Biochemist: What surface does this antibody Fv cover on its target, a DUF6429 domain-containing protein?

Target sequence: MNNDLREKVKELTLILLYLTSWEEELLDMKYRRSWKGYDFGILDELADDDLISSGHRSKSVAITDAGINKAKVLLKKYEIEVN

Starting Fv: VH: QVQLVQSGAEVKKPGSSVKVSCKASGYTFKNDFIHWVRQAPGQGLEWIGWIYPSYGVTEYNEKFKGKATITADESTNTAYMELSSLRSEDTAVYYCARGPDIGTMLYWGQGTLVTVSS VL: DIQMTQSPSTLSASVGDRVTITCRSSQSLNDTLDRGSLEWYQQKPGKAPKLLIYKASKLESGVPARFSGSGSGTEFTLTISSLQPDDFATYYCFQNLKSPFTFGQGTKVEVK

Predicted structure:
């Protein structure tokens, strides 16, 4: 997979993580989480970019504030409406 | 130390255009939104739009579509706003502002006064 | 569009007073996928606005602890627990839930 295509896969993966995410409340703090249903190499790159955070044994990731903001920009880029 | 430095005040005639610049200094931001906000003399604040420079994605207040064009040059760490077909009611101070979150304006430029008069 | 209405428009106060400013939105600012959509900005004459409060109640770094924000839905409050000389300014609420993002008309806090 060339670098241009891999960047698109990362973008689409972040969009999917966001669109399938749920809100979770812990200690009166709200977080967005999503399942690890995607290539682990891509998830590692998204984590390295501070867009998600993950524990080694968790089946889900938290989407960071940076990840949420970037996902919203990407939704607009791809013309995906969310209500 | 983050600073946003805007271009200097402009005096323009009706029907002309103006391009205001907003350059960050002190460091290069990553994944920031750049907003433009105006304030007419003695009036409140109005949001014009934002740009996400990494993707060139913009969003405008519908009121300013056709009036304002927001662009950015990531290589020079500079954002621009062009106002076209200037009218006297476009007289205002125009601010740029940056932040990591959509709609949160953490760092502000000093403002650029654009005066439109015949 | 979401209209933001502040109350009062002007407030006269003395140093040491507890000051309360109210902001009301025409639509709920509670979102279903994200947190917080209400912010408070301070502006002094001839200066750019300064962010005080984001996500309705979170204090921005470097902002004095005497500032606090509260509220949800359509009603929000900025409180200054003990007004200081540096706090005489105009305060704006701002919603960033739905485009176009909108400011309240402002509340000027001035010397009594």
């Amino acid at each position: 997979m060339n670098n241009d295509l891999r960047e698109k896969v990362k973008e689409l993966t972040l969009i999917l993580l966001y669109l399938t995410s749920w809100e979770e409340e812990l200690l009166d703090m709200k977080y967005r989480r999503s399942w690890k249903g995607y290539d682990f190499g891509i998830l590692d790159e998204l984590a390295d970019d501070d867009l998600i955070s993950s524990g080694h044994r968790s089946k889900s990731v938290a989407i960071t504030d940076a990840g949420i903001n970037k996902a919203k920009v990407l939704l607009k880029k791809y013309e995906i409406e969310v209500n | 130390q983050v600073q946003l430095v805007q271009s200097g005040a402009e005096v323009k005639k009706p029907g002309s255009s103006v391009k205001v610049s907003c350059k960050a200094s002190g460091y290069t931001f990553k994944n920031d939104f750049i907003h433009w906000v105006r304030q007419a003399p003695g009036q409140g604040l109005e949001w014009i739009g934002w740009i996400y420079p990494s993707y060139g994605v913009t969003e405008y207040n519908e009121k300013f579509k056709g009036k304002a064009t927001i662009t950015a040059d990531e290589s020079t760490n500079t954002a621009y706003m062009e106002l076209s077909s200037l009218r006297s009611e476009d007289t205002a101070v125009y601010y740029c502002a940056r932040g990591p979150d959509i709609g949160t304006m953490l760092y502000w430029g000093q403002g650029t006064l654009v005066t439109v008069s015949s | 569009d979401i209209q933001m209405t502040q109350s009062p428009s002007t407030l006269s106060a003395s140093v040491g007073d507890r000051v309360t400013i109210t902001c009301r939105s025409s639509q709920s600012l509670n979102d279903t996928l994200d947190r917080g959509s209400l912010e408070w900005y301070q502006q002094k004459p001839g200066k750019a606005p300064k962010l005080l409060i984001y996500k309705a109640s979170k204090l921005e770094s470097g902002v004095p602890a005497r500032f606090s924000g509260s509220g949800s839905g359509t009603e929000f409050t900025l409180t200054i627990s003990s007004l200081q000389p540096d706090d005489f300014a105009t305060y704006y609420c701002f919603q960033n839930l739905k485009s176009p993002f909108t400011f309240g008309q402002g509340t000027k806090v001035e010397v009594k």

Structural biologist: Mainly a lysine-rich helix face, from D65 to K77, plus a strand carrying K30 and R32. Numbering is sequential along each chain. None of these binders has been made or tested, so structures and binding effects alike are predictions.

Biochemist: Light-chain L33, in CDR-L1, rests against target R32 and hydrogen-bonds to it through the backbone. Does L33S enhance binding?

Structural biologist: No, predicted binding is essentially unaltered, so we keep the starting Fv as the working design. Serine only grazes target E23 and R32, suggesting the leucine contributes little here.

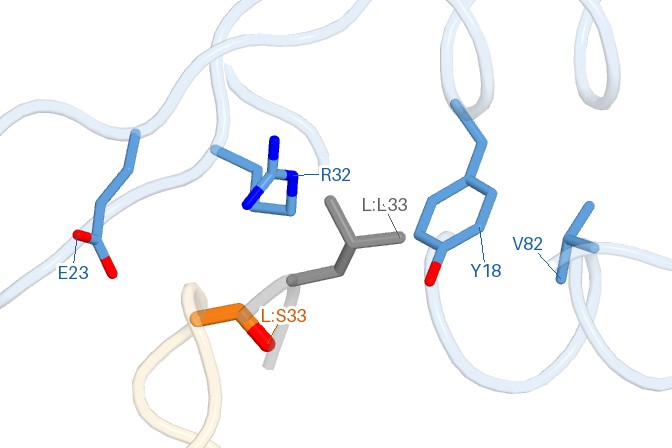
Light-chain L33S near target E23 and R32, with the old side chain gray, the new one orange and target residues blue. These views use one predicted model apiece and draw its polar contacts as dashes; the text counts only contacts that most of the models share.

Biochemist: In CDR-H2, heavy-chain Y55 lies across target K70, V73, L74 and K77, while light-chain D34 salt-bridges target K72. What's the verdict on Y55V+D34S?

Structural biologist: Neutral in the prediction. Valine keeps all but K77, serine makes no lasting contact, and light-chain K55 loses its bridge to target D65. New heavy-chain contacts with target A66, N69 and K70 may compensate.

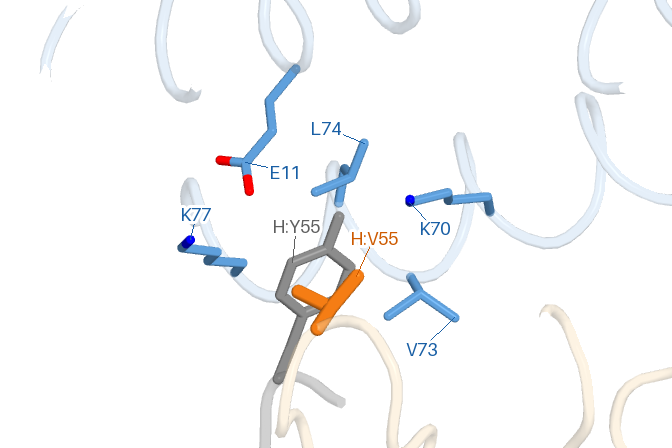
Heavy-chain Y55V with target K70, V73, L74 and K77.

Biochemist: Heavy-chain N31 brushes target K70, and light-chain R35 lies against target K30, hydrogen-bonding to its backbone. Predict the outcome of heavy-chain N31Y with light-chain L33I+R35Q.

Structural biologist: Complex formation is predicted to be disfavoured. Isoleucine holds target R32 and adds Y18, but the tyrosine and glutamine find no stable partner. Heavy-chain D101 also loses its hydrogen bond to target N69, so the cost may be shared.

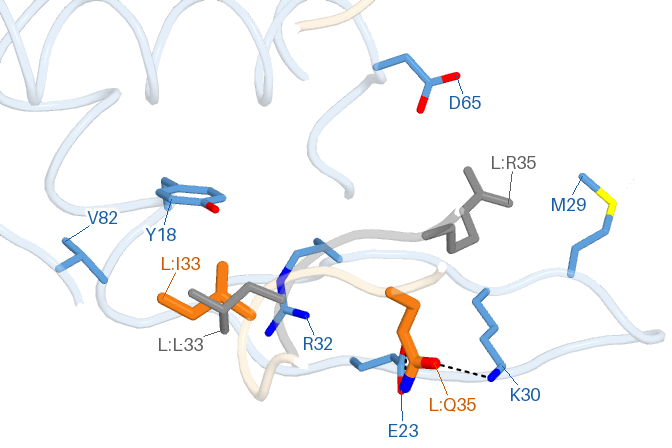
Light-chain L33I+R35Q near target Y18, K30 and R32.

Biochemist: Heavy-chain Y52 sits on target V73. After heavy-chain N31T+Y52T with light-chain R35K, how well does the Fv bind?

Structural biologist: Probably far less well, and no reliable pose emerges. Threonine may be too short to cover the hydrophobic V73, though any of the mutations could be responsible.

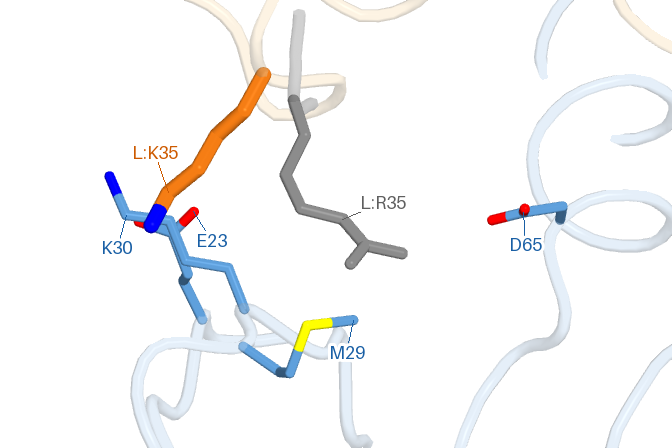
Light-chain R35K laid onto the working design's pose, near target M29 and K30.

Biochemist: Heavy-chain F33, in CDR-H1, presses on target N69 and V73, and light-chain K58 skims target M29. Does heavy-chain F33W with light-chain K58R enhance binding?

Structural biologist: No, predicted binding falls sharply, and the Fv's placement becomes uncertain. Tryptophan could crowd the helix, but the arginine's part can't be separated.

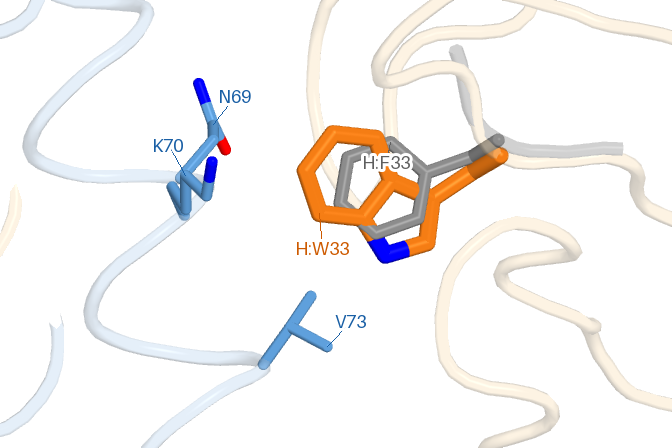
Heavy-chain F33W beside target N69, K70 and V73.

Biochemist: What's the verdict on heavy-chain Y52D with light-chain D34W, replacing the residues on target V73 and K72?

Structural biologist: Very unfavourable, with much weaker predicted binding and no dependable complex. A charge would suit V73 poorly, and tryptophan may be too bulky where serine seemed tolerable.

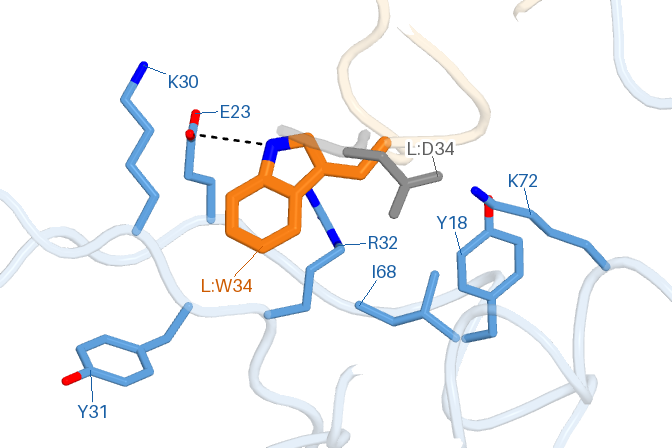
Light-chain D34W near target K30, R32 and K72.

Biochemist: Heavy-chain I34 has no regular target contact, while light-chain R35 holds target K30. Predict the outcome of I34V+R35N.

Structural biologist: Complex formation is predicted to be favoured, and this becomes the working design. Valine stays off the target, and asparagine rests on K30 without the hydrogen bond. Heavy-chain Y55 gains a hydrogen bond to target E11, and heavy-chain I102 settles against target N69. The gain may be indirect, and neither mutation can take sole credit.

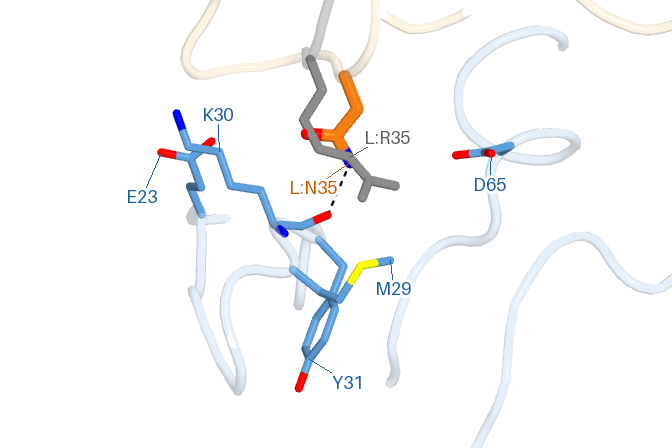
Light-chain R35N near target K30 and Y31.

Biochemist: Light-chain T32 makes a backbone hydrogen bond to target R32. After T32D, how well does the Fv bind?

Structural biologist: Probably better, so the mutation is carried forward. Aspartate salt-bridges R32, and that charge pairing likely explains the gain. Light-chain L33 adds target K30 and Y31, while light-chain D34 leaves target K72 for K30.

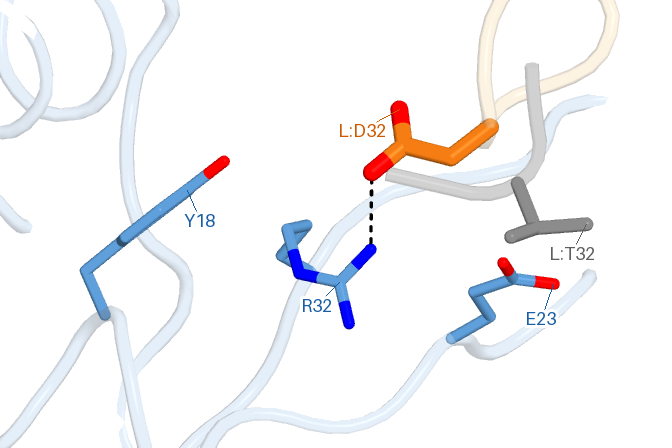
Light-chain T32D with target Y18, E23 and R32.

Biochemist: In CDR-H3, heavy-chain D101 hydrogen-bonds to target N69. Does heavy-chain Y52S+D101T with light-chain L33M, which also alters the contacts on V73 and the strand, enhance binding?

Structural biologist: No, it greatly reduces predicted binding, leaving no trustworthy pose. Shorter side chains might abandon both V73 and N69, though methionine could contribute too.

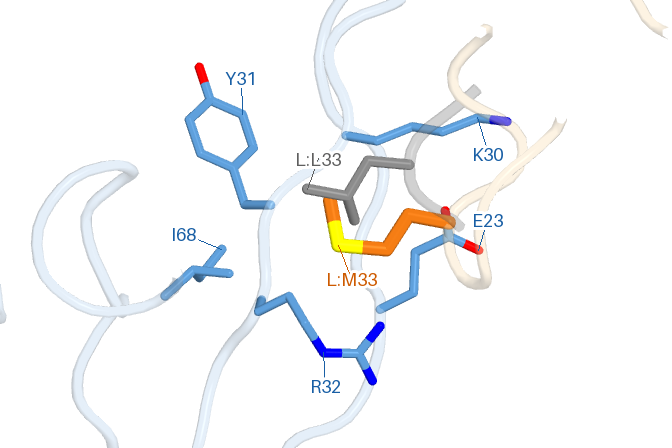
Light-chain L33M near target K30, Y31 and R32.

Biochemist: Heavy-chain P100 lightly touches target N69, and heavy-chain Y55 now spans target E11 and the helix. What's the verdict on Y55K+P100H?

Structural biologist: Strongly unfavourable in the prediction, with the binding mode unresolved. Lysine would face target K70 and K77, inviting repulsion that valine avoids, and losing proline could reshape CDR-H3.

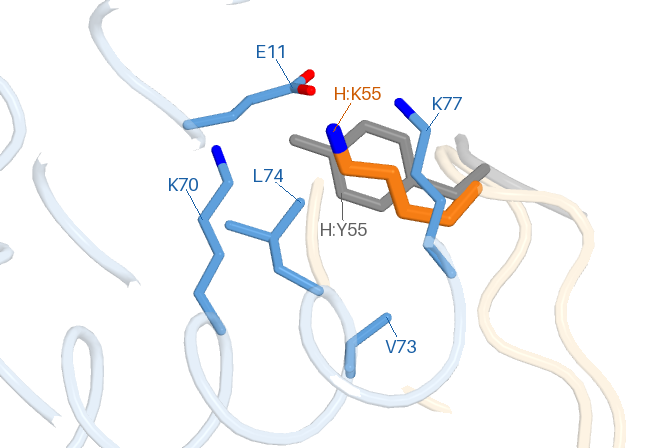
Heavy-chain Y55K laid onto the working design's pose, near target E11, K70 and K77.

Biochemist: Heavy-chain N31 now hydrogen-bonds to the backbone of target A66, while light-chain D32 and K55 pair with target R32 and D65. Predict the outcome of heavy-chain N31S with light-chain D32G+K55G.

Structural biologist: Complex formation is predicted to be heavily disfavoured, and no convincing arrangement appears. Glycines can form neither salt bridge and may loosen their loops, although the serine's share is unknown.

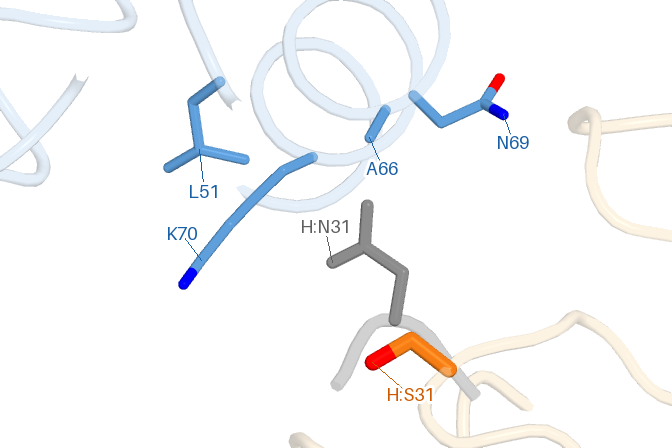
Heavy-chain N31S near target A66, N69 and K70.

Biochemist: After heavy-chain Y52W with light-chain D32N, at the contacts with target V73 and R32, how well does the Fv bind?

Structural biologist: Probably much less well, with no credible pose. Asparagine lacks the charge for R32, and tryptophan may not fit. Every replacement of Y52 so far fares badly, though always alongside other mutations.

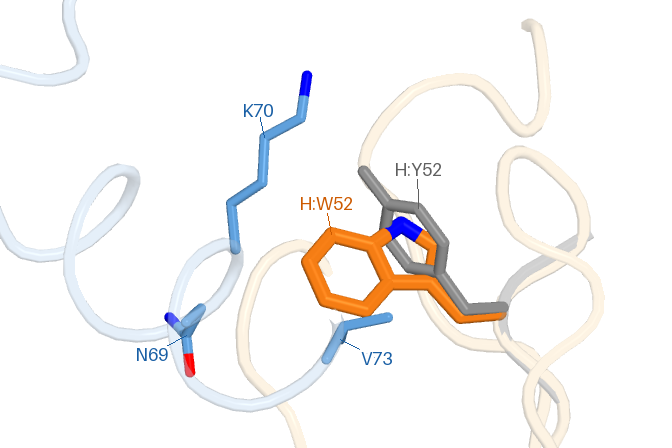
Heavy-chain Y52W laid onto the working design's pose, near target N69, K70 and V73.

Biochemist: Heavy-chain I102 leans on target K72, and its backbone hydrogen-bonds to target N69. Does I102Q enhance binding?

Structural biologist: No, predicted binding drops steeply. Glutamine bonds to the N69 backbone but leaves K72. Heavy-chain N31, Y55 and D101 lose their hydrogen bonds to target A66, E11 and N69, and new polar contacts elsewhere don't compensate. Isoleucine's nonpolar bulk probably seats the loop against the lysine's hydrocarbon stem.

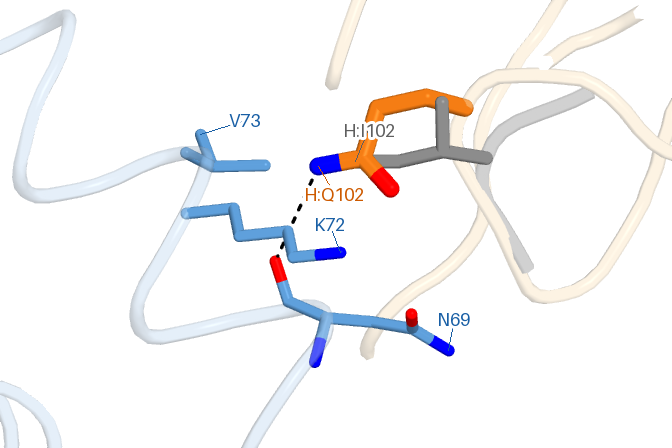
Heavy-chain I102Q with target N69, K72 and V73.

Biochemist: Heavy-chain F29 and light-chain S37 and K58 make no persistent target contact in the working design. What's the verdict on F29Y+S37K+K58N?

Structural biologist: Neutral, with predicted binding about the same. Tyrosine just reaches target A66, whose hydrogen bond with heavy-chain N31 disappears. The light-chain replacements stay clear of the target, which may explain their apparent harmlessness.

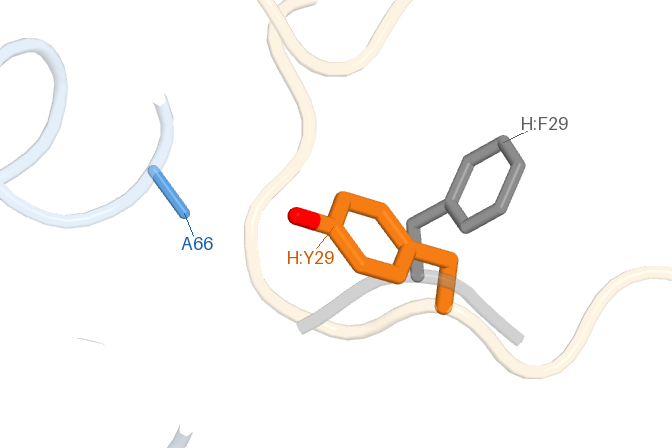
Heavy-chain F29Y near target A66.

Biochemist: Predict the outcome of light-chain K58N alone, at that same idle CDR-L2 position.

Structural biologist: It is predicted to leave complex formation largely unaffected, so the working design stands. Asparagine finds no partner either, suggesting the lysine is dispensable.

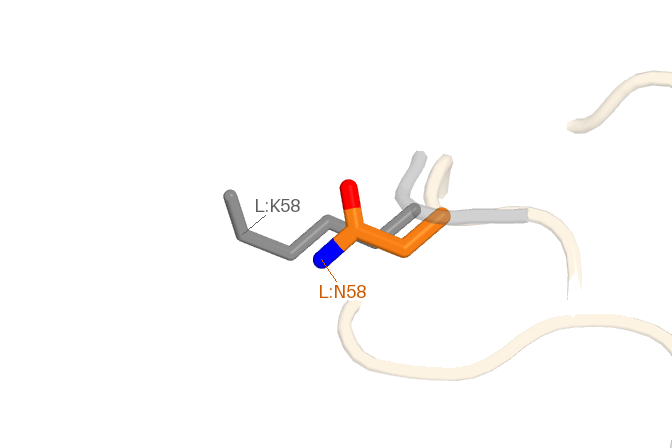
Light-chain K58N, with no target residue close enough to draw.

Biochemist: Heavy-chain P53, in CDR-H2, also lacks a stable target contact. After heavy-chain F29Y+P53V with light-chain K58N, how well does the Fv bind?

Structural biologist: Probably better, making this the working design. None of the new residues holds the target, but heavy-chain K30 gains a salt bridge to target D49. Replacing proline may let neighbouring loops adjust, since the other mutations appear in neutral mutants, but P53V is never isolated.

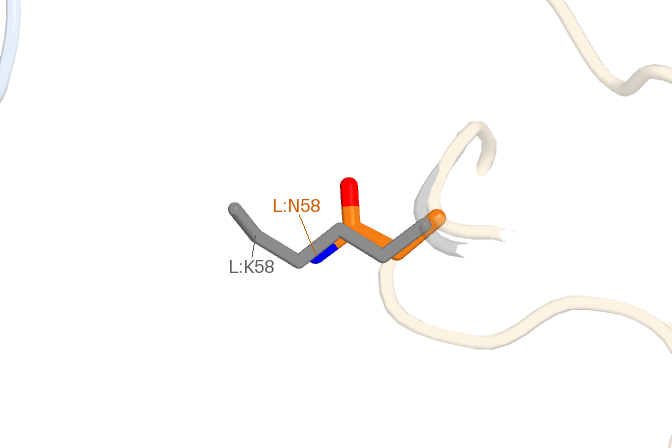
Light-chain K58N in this mutant, with no target residue close enough to draw.

Biochemist: Which design is best overall?

Structural biologist: That one, with heavy-chain F29Y+I34V+P53V and light-chain T32D+R35N+K58N. It has a confidently modelled interface and is predicted to bind far better than the starting Fv.

Final Fv: VH: QVQLVQSGAEVKKPGSSVKVSCKASGYTYKNDFVHWVRQAPGQGLEWIGWIYVSYGVTEYNEKFKGKATITADESTNTAYMELSSLRSEDTAVYYCARGPDIGTMLYWGQGTLVTVSS VL: DIQMTQSPSTLSASVGDRVTITCRSSQSLNDDLDNGSLEWYQQKPGKAPKLLIYKASNLESGVPARFSGSGSGTEFTLTISSLQPDDFATYYCFQNLKSPFTFGQGTKVEVK

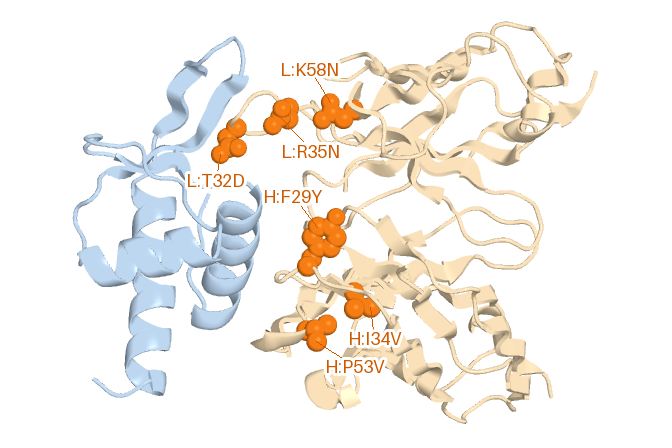
The final complex, with the target pale blue, the binder pale orange and side chains that differ from the start as orange spheres.

Biochemist: So what does this target want from a binder?

Structural biologist: The predictions favour nonpolar cover on the helix: heavy-chain F33 and Y52 on target V73, Y55 on L74 and the flanking lysines, V57 on V73, K76 and K77, and I102 on N69 and K72. Heavy-chain N31, Y55 and D101 add hydrogen bonds to target A66, E11 and N69.

Around that patch they favour complementary charges, most clearly light-chain D32 against target R32. Light-chain D34 and K55 meet target K30 and D65, while heavy-chain K30 and E59 meet target D49 and K76.

The firmest warning is against polar glutamine at heavy-chain 102. Less certainly, because those mutations come in combinations, the predictions argue against replacing heavy-chain Y52, uncharging light-chain D32, putting lysine at heavy-chain 55, or placing tryptophan at heavy-chain 33 or light-chain 34.